# Reading a Nanobody Interface on a Toxin, One Edit at a Time

The target is a protein listed simply as Toxin, and the sequence may be only one domain of it. The binder is a nanobody.

Target sequence: MIKFEFDENKSRSNLEKHGIDFHTAQGLWNDSDLIEIPANTSDEPRYLVVGLLNGKHWSGVITYRGTNIRIISVRRSRKAEVSLYESA

Starting nanobody: QVQLVESGGGSVQAGGSLRLSCAASGSTFSDLVIGWFRQAPGKEREGVAALRVSSGVGYYANSVKGRFTVSLDNAKNTVYLQMNSLKPEDTALYYCAASNEEIIAFGREKSYNYWGQGTQVTVSA

Predicted structure:
Amino acid sequence: MIKFEFDENKSRSNLEKHGIDFHTAQGLWNDSDLIEIPANTSDEPRYLVVGLLNGKHWSGVITYRGTNIRIISVRRSRKAEVSLYESA
Amino acid sequence: QVQLVESGGGSVQAGGSLRLSCAASGSTFSDLVIGWFRQAPGKEREGVAALRVSSGVGYYANSVKGRFTVSLDNAKNTVYLQMNSLKPEDTALYYCAASNEEIIAFGREKSYNYWGQGTQVTVSA
Repeated sequence: MIKFEFDENKSRSNLEKHGIDFHTAQGLWNDSDLIEIPANTSDEPRYLVVGLLNGKHWSGVITYRGTNIRIISVRRSRKAEVSLYESA
Repeated sequence: QVQLVESGGGSVQAGGSLRLSCAASGSTFSDLVIGWFRQAPGKEREGVAALRVSSGVGYYANSVKGRFTVSLDNAKNTVYLQMNSLKPEDTALYYCAASNEEIIAFGREKSYNYWGQGTQVTVSA
């Protein structure tokens, strides 16, 4: 089972801004067609994931912390991200 | 340039367990995503599970969640698929696949450049 971590304050602000909190966003990992794209690199790698949840495409920024997934932000997928998801 | 060898297939009764192995060579193991796929007779090949080697995080199809687990042994450059509570519907030819690409769709065949020969799993009622 995948373990998730995140900042609760960030999850709440994400709900206000983007219409989804990070508890709900964990459902993206039930999409077997989830894609992962390298994102901005710093002292730890980040990834953009794109997937379907409740009939909508969502894009999440994550990093790996050991075997945990840290969710940094989630928003509705942009058209280019949906196209990549569909063509991958 | 990546070579994959599966092993561990066989026949078991429903409710039984098997562990498949996928040994990888020819590239840096930590750079790989290893996927497990299966093809039942008369059906399209489908993604079962995947593992990003660098993180050890596993991804699973809904049909196998809670029953199958991926794991790794870095010393042996090997990924395992532990299959528990097996059902007749799990009967298939199981393939190990690998990708060293930056963009990966964990459950999609097109993301994987390298493929093993397959190992048969048969689950009888």

Residues are numbered sequentially along each chain, not by an antibody scheme.

The site centers on a target strand, Ile35 to Pro38, flanked by Tyr64 and Ile69 on other strands, with the loop residues Ser32 and Asp33 at one end. The strand is mostly greasy but carries one acid, Glu36. The nanobody's CDR3 runs along it, pairing backbone to backbone at Ile104, Phe106 and Gly107, while Arg108 forms a salt bridge with target Asp33. CDR2 covers Tyr64: Arg52 also pairs with Glu36, and Val57 packs on Thr67 and Ile69. Framework residues Asn62 and Lys65 hydrogen-bond to target Trp29 and Asn30.

The structures and the rankings alike are computed; no experiment has tested any of these effects. "The parent" means the best-ranked design so far, beginning with the starting nanobody.

## 1. Lysine in place of Arg52

Arg52, in CDR2, pairs with target Glu36 and packs on target Tyr64. What happens if lysine replaces it, keeping the positive charge on a different side chain?

The variant ranks far higher and becomes the parent. Lys52 keeps the salt bridge with Glu36 and the packing on Tyr64. Retained charge probably explains why the contacts survive, but they don't show why lysine should be so much better than arginine.

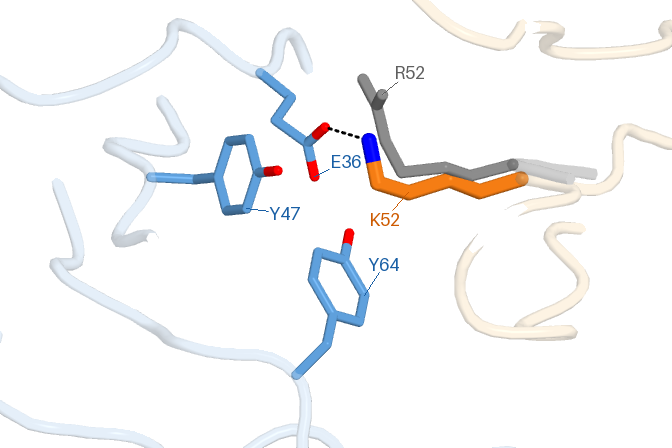
Lysine in place of Arg52, orange over the old gray side chain, with target residues Glu36, Tyr47 and Tyr64 in blue. Only one of the repeated predictions is pictured each time, with dashes for its possible hydrogen bonds; the text goes by what most predictions agree on, which may be fewer bonds.

## 2. Leucine in place of Ser55

Ser55, also in CDR2, is a small polar residue packed on target Tyr64. Does a larger, greasy leucine suit this spot?

Predicted affinity falls sharply, and the parent stays. Leu55 still packs on Tyr64, so the listed contact is unchanged. Leucine's extra bulk may be unwelcome here, though the contacts alone don't account for so large a loss.

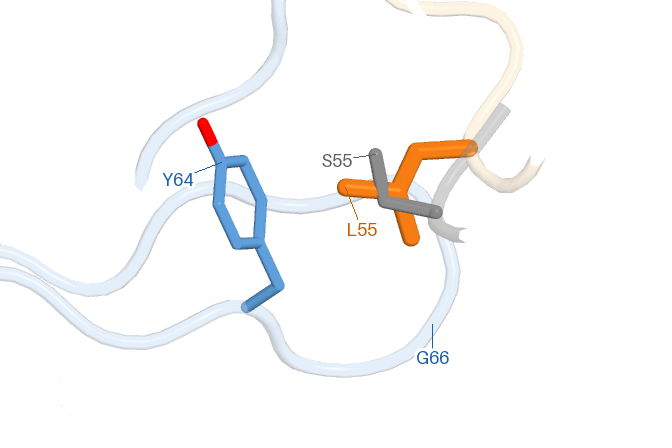
Leucine in place of Ser55, with target residues Tyr64 and Gly66.

## 3. Proline in place of Glu102, arginine in place of Lys110

These two edits sit at opposite ends of the CDR3 contact region. Glu102 packs on target Pro38; Lys110 lies against target Ala88. What does the pair do together?

The variant ranks better, and both edits carry forward. Pro102 still packs on Pro38, now without a charge beside that nonpolar residue. Arg110 hydrogen-bonds to the backbone of target Ser87 and Ala88. Either change might help, but made together they can't be credited separately.

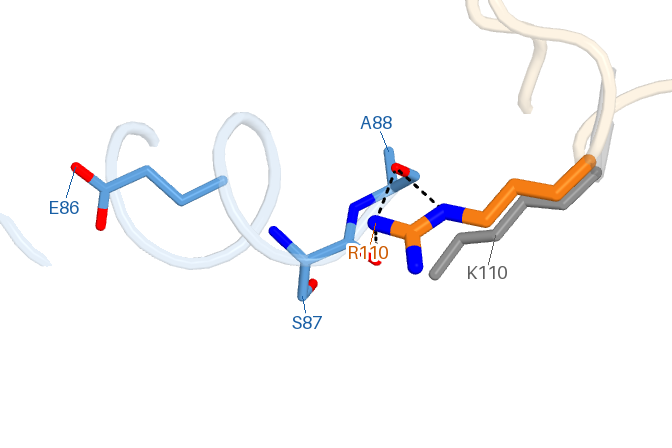
Arginine in place of Lys110, with target residues Glu86, Ser87 and Ala88.

## 4. Leucine in place of Gly107

Gly107, in CDR3, has no side chain to offer; its backbone hydrogen-bonds with the backbone of target Ser32. What if leucine goes in?

There is a predicted gain, and Leu107 joins the parent. The edit has a cost: the backbone bond to Ser32 disappears, as does the neighboring one between Phe106 and target Leu34. In return, Leu107 packs on Ser32. The likely reason for the gain is the added contact surface of a larger side chain.

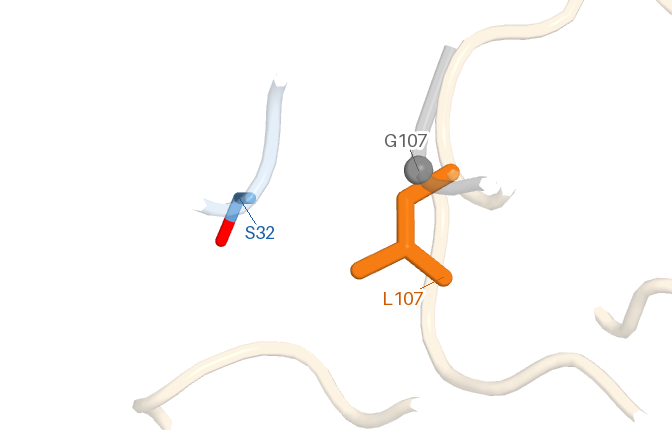
Leucine in place of Gly107, with target residue Ser32.

## 5. Arginine in place of Lys52

Position 52 now holds lysine, paired with target Glu36 and packed on target Tyr64. With the CDR3 edits in place, how does arginine fare here?

It ranks far worse, so the parent keeps Lys52. Arg52 makes the same salt bridge and even adds packing on target Tyr47, while Ile104 gains packing on Glu36. More contacts therefore accompany a worse ranking. The preference for lysine holds in both backgrounds, and the contacts explain it in neither.

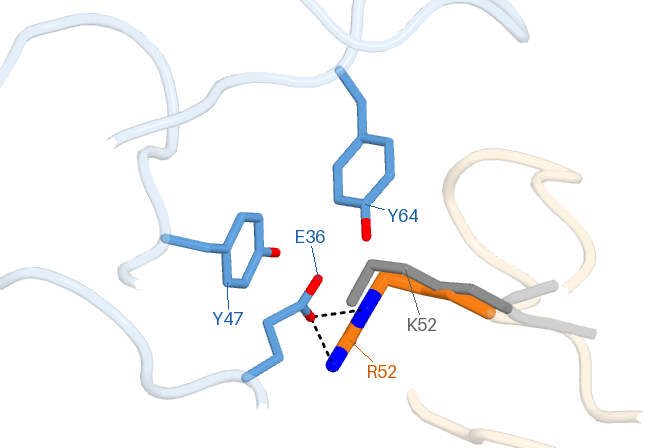
Arginine in place of Lys52, with target residues Glu36, Tyr47 and Tyr64.

## 6. Aspartate in place of Arg108

Arg108, in CDR3, packs on target Asp33 and forms a salt bridge with it. What follows from reversing its charge?

Predicted affinity drops heavily, and the edit is not kept. Asp108 loses every contact with Asp33 and retains only a faint touch on target Ala88. The simplest inference is electrostatic: an attraction between opposite charges has become a repulsion between like ones.

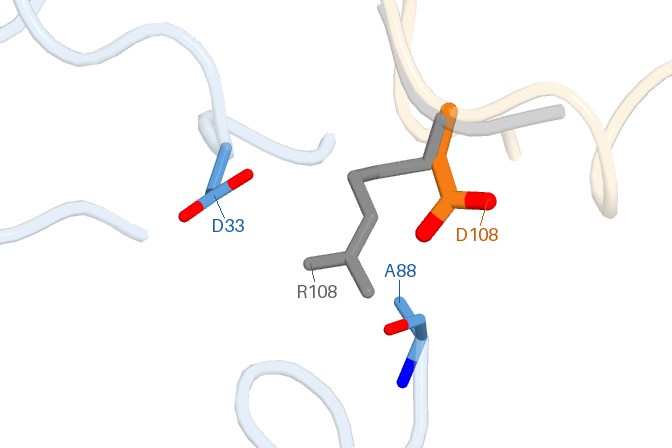
Aspartate in place of Arg108, with target residues Asp33 and Ala88.

## 7. Valine in place of Ile103

Ile103, in CDR3, packs on target Ile37, one greasy side chain against another. Does the slightly smaller valine change much?

The variant ranks level with the parent, which stays as it is. Val103 still packs on Ile37. Both side chains are branched and nonpolar, so the contact probably tolerates the small loss of size.

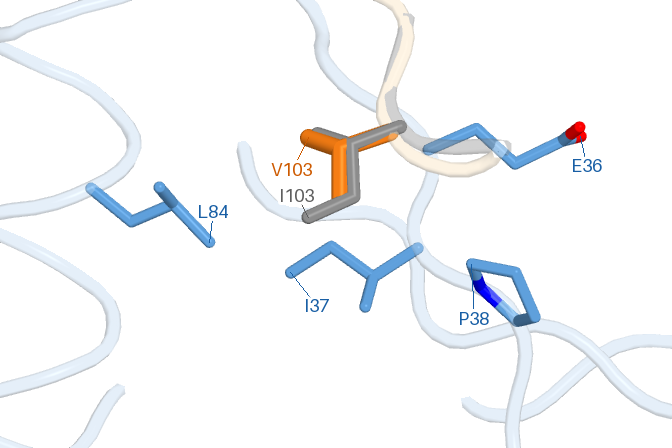
Valine in place of Ile103, with target residues Glu36, Ile37, Pro38 and Leu84.

## 8. Arginine in place of Tyr59

Tyr59, in CDR2, packs on target Trp29 and hydrogen-bonds to target Tyr64. Can a long, charged arginine take over?

The variant ranks lower, and Tyr59 remains. Arg59 reaches different partners, hydrogen-bonding to the backbone of target Asp31 and packing on target Leu34, but it gives up both Trp29 and Tyr64. Losing an aromatic partner for Trp29 is a plausible reason for the decline.

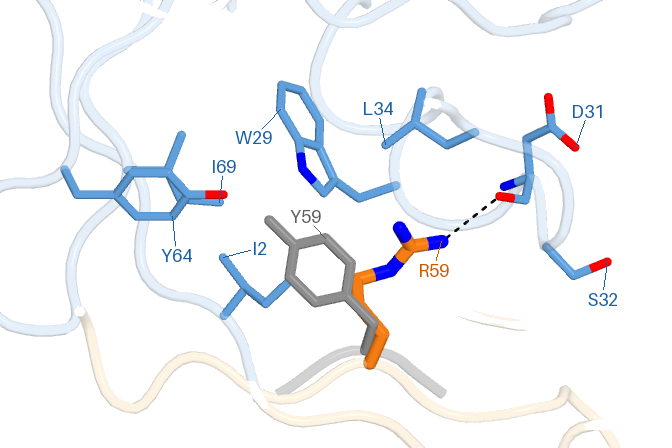
Arginine in place of Tyr59, with target residues Ile2, Trp29, Asp31, Ser32, Leu34, Tyr64 and Ile69.

## 9. Arginine in place of Gly58, serine in place of Arg110

Gly58, in CDR2, grazes target Ile2. Arg110, in CDR3, now makes only light contact with target Ser87 and Ala88. What if the first gains a large charged side chain and the second loses one?

Predicted affinity decreases, and neither edit is retained. Arg58 makes no more of Ile2 than glycine did, and Ser110 keeps just a slight touch on Ala88. Arg108 gains a hydrogen bond to the backbone of target Asp33, evidently without compensating. The loss can't be assigned to either edit.

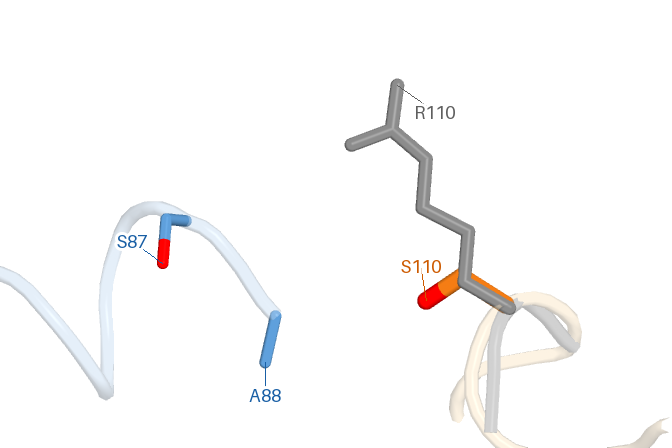
Serine in place of Arg110, with target residues Ser87 and Ala88.

## 10. Leucine in place of Lys52

Lys52 offers both a charge for target Glu36 and a chain that packs on target Tyr64. Is the packing enough without the charge?

The variant ranks far worse, leaving the parent unchanged. Leu52 still packs on Tyr64, but the salt bridge is gone. Leaving the acidic Glu36 without its charged partner likely accounts for much of the predicted loss.

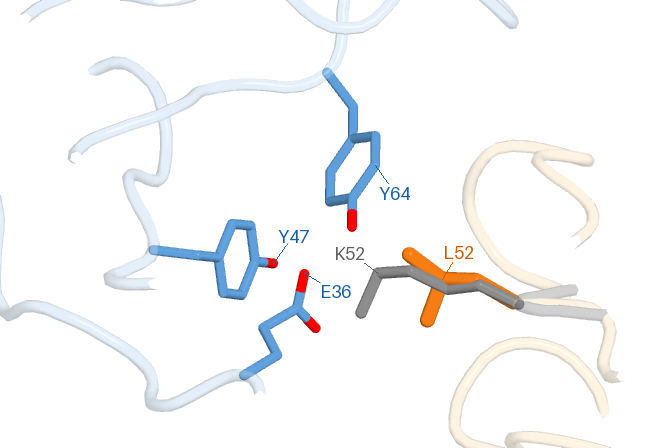
Leucine in place of Lys52, with target residues Glu36, Tyr47 and Tyr64.

## 11. Histidine in place of Val57

Val57, in CDR2, packs on target Ile2, Tyr64, Thr67 and Ile69. Would histidine, larger and more polar, do as well?

It brings a large predicted loss, and Val57 stays. His57 gains contact with target Asn68 and a hydrogen bond to the backbone of Thr67, but loses Ile2. A polar ring is probably a poorer match than valine for a partly greasy surface, and the new hydrogen bond doesn't rescue it.

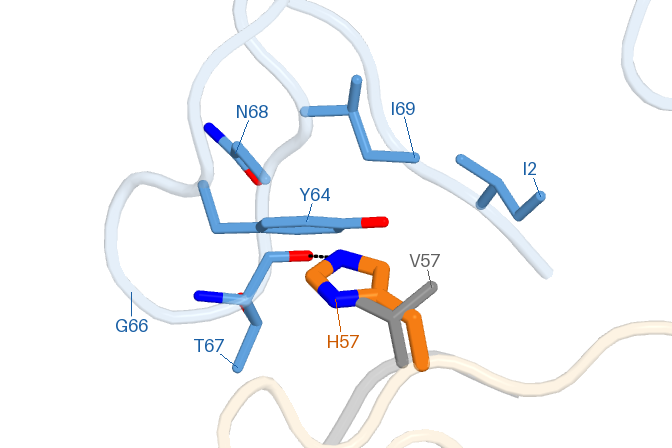
Histidine in place of Val57, with target residues Ile2, Tyr64, Gly66, Thr67, Asn68 and Ile69.

## 12. Valine in place of Ile104

Ile104, in CDR3, meets target Glu36 through a hydrogen bond between the two backbones. Does trimming its side chain matter?

The ranking is about the same, so the parent is retained. Val104 preserves the backbone bond, which fits an interaction that doesn't rely on the side chain. Arg108 and Arg110 pick up small extra contacts, with no clear benefit.

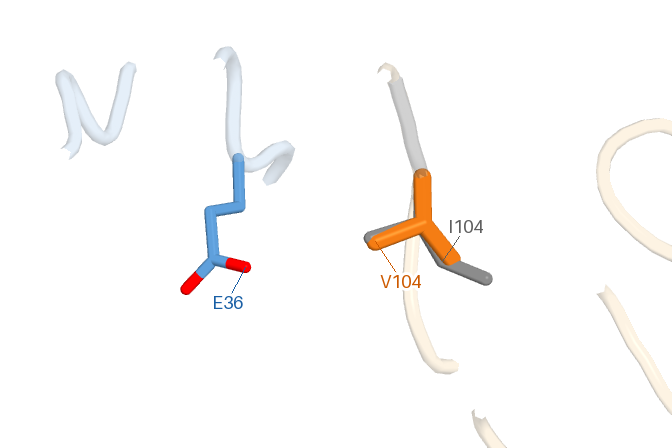
Valine in place of Ile104, with target residue Glu36.

## 13. Proline in place of Ser55, methionine in place of Leu107

Ser55 packs on target Tyr64, and Leu107 on target Ser32. How does the parent respond when proline and methionine replace them together?

The variant ranks worse and is set aside. Pro55 adds packing on target Gly66, Met107 still packs on Ser32, and both Tyr59 and Arg108 gain contacts. Nothing in this list explains the decline, and the two edits can't be separated.

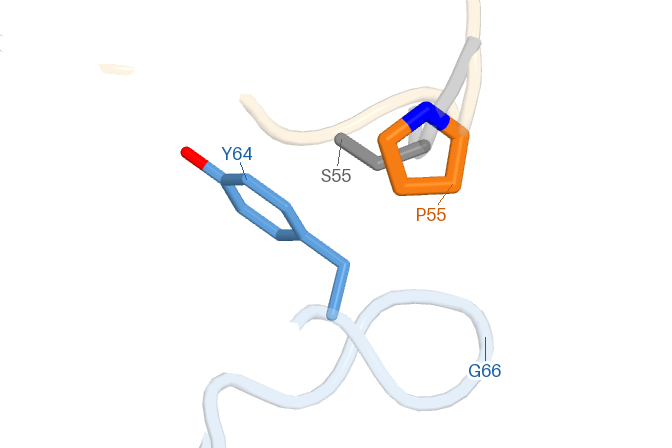
Proline in place of Ser55, with target residues Tyr64 and Gly66.

## 14. Asparagine in place of Gly58, proline in place of Arg108

Gly58 only grazes target Ile2, while Arg108 holds the salt bridge with target Asp33. What becomes of the complex when both change?

Predicted affinity falls steeply, and the parent stands. The model gives no reliable placement for this variant, so there are no new contacts to interpret. Proline can't supply the positive charge that pairs with Asp33, a likely contributor, though asparagine's share is unknown.

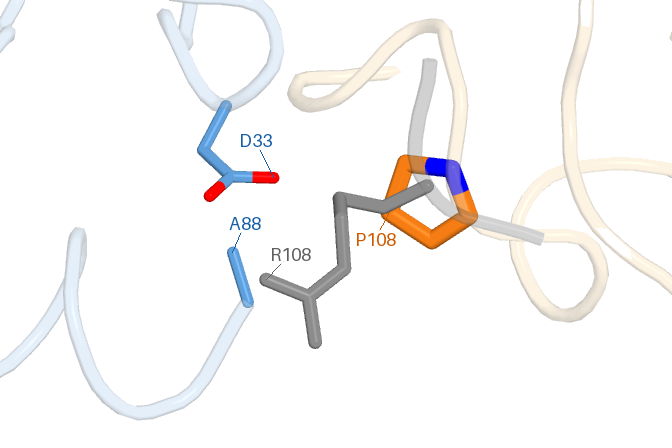
Proline in place of Arg108, with target residues Asp33 and Ala88.

## 15. Glutamate in place of Leu107, isoleucine in place of Arg110

Leu107 packs on target Ser32; Arg110 lightly touches target Ser87 and Ala88. What if the greasy residue becomes acidic and the basic one greasy?

This variant ranks far lower, and neither edit is adopted. Again the predicted pose is too uncertain to read contacts from. Glutamate would put a negative charge near target Asp33, which may hurt, but the joint result doesn't isolate that effect.

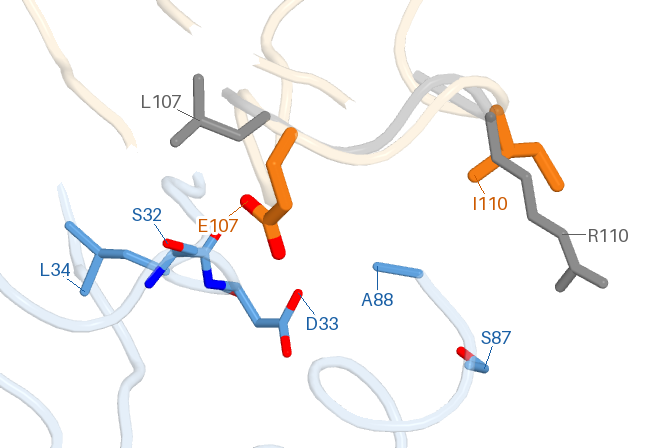
Glutamate in place of Leu107 and isoleucine in place of Arg110, laid onto the earlier design's pose, with target residues Ser32, Asp33, Leu34, Ser87 and Ala88.

## 16. Proline in place of Ile103

Ile103 packs on target Ile37, and valine has already proved an even exchange there. Does proline, also nonpolar, behave likewise?

No: the variant ranks worse, and Ile103 stays. Pro103 makes only slight contact with Glu36 and Ile37. The reduced greasy packing is a reasonable explanation, and it fits valine's neutral result, where that packing was kept.

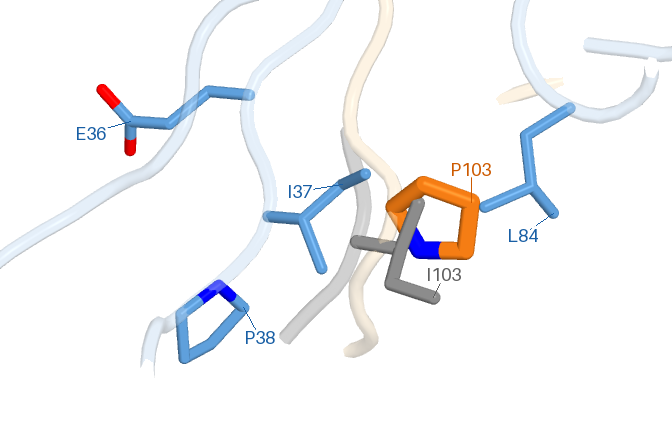
Proline in place of Ile103, with target residues Glu36, Ile37, Pro38 and Leu84.

## 17. Aspartate in place of Ser55

Ser55 is small and uncharged, and packs on target Tyr64. What does a negative charge do at this position?

It lowers the predicted affinity, and serine is kept. Asp55 still packs on Tyr64, and Tyr59 gains packing on target Ile2. The added charge may be unfavorable, but the contacts don't reveal how.

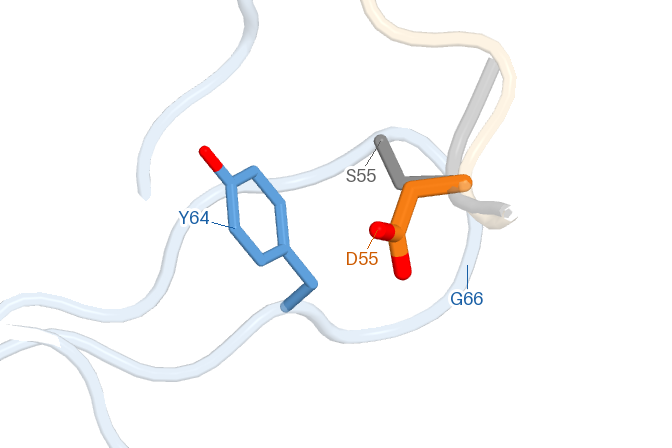
Aspartate in place of Ser55, with target residues Tyr64 and Gly66.

## The best design and what this target wants

The best-ranked design is the parent left standing after variant 4. It carries Lys52, Pro102, Leu107 and Arg110, and ranks far better than the starting nanobody.

Final nanobody: QVQLVESGGGSVQAGGSLRLSCAASGSTFSDLVIGWFRQAPGKEREGVAALKVSSGVGYYANSVKGRFTVSLDNAKNTVYLQMNSLKPEDTALYYCAASNEPIIAFLRERSYNYWGQGTQVTVSA

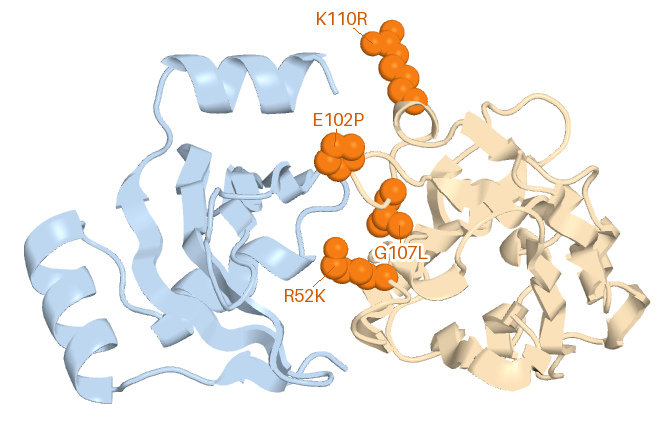
The whole final complex, target pale blue and binder pale orange, with the side chains that differ from the start as orange spheres.

The predictions favor a binder that answers the target's two acids with positive charge. Position 52 wants lysine facing Glu36: leucine loses the salt bridge, and arginine keeps it yet ranks far lower, for reasons the contacts leave open. Position 108 wants arginine facing Asp33; aspartate there is strongly disfavored, and proline fared badly in a paired variant.

Between these charges, the surface favors nonpolar packing. Position 103 needs a side chain that fills the space against Ile37, so isoleucine or valine serves and proline doesn't. Position 104 accepts either of the same two while its backbone bond to Glu36 persists. At 57, valine is preferred to histidine, and at 59, tyrosine to arginine. Leucine at 107 improves on glycine, while methionine and glutamate were tried there only alongside other edits.

Position 55 is best left as serine: leucine and aspartate both rank lower, as does proline in a paired variant. The evidence for Pro102 and Arg110 is softer, since they arrived together. Asn62, Lys65, Ala105 and Phe106 also touch the target but were never varied, so their importance remains open. The broader lesson is to avoid losing a charge pair or a greasy contact, and not to assume that more contacts mean a better predicted binder.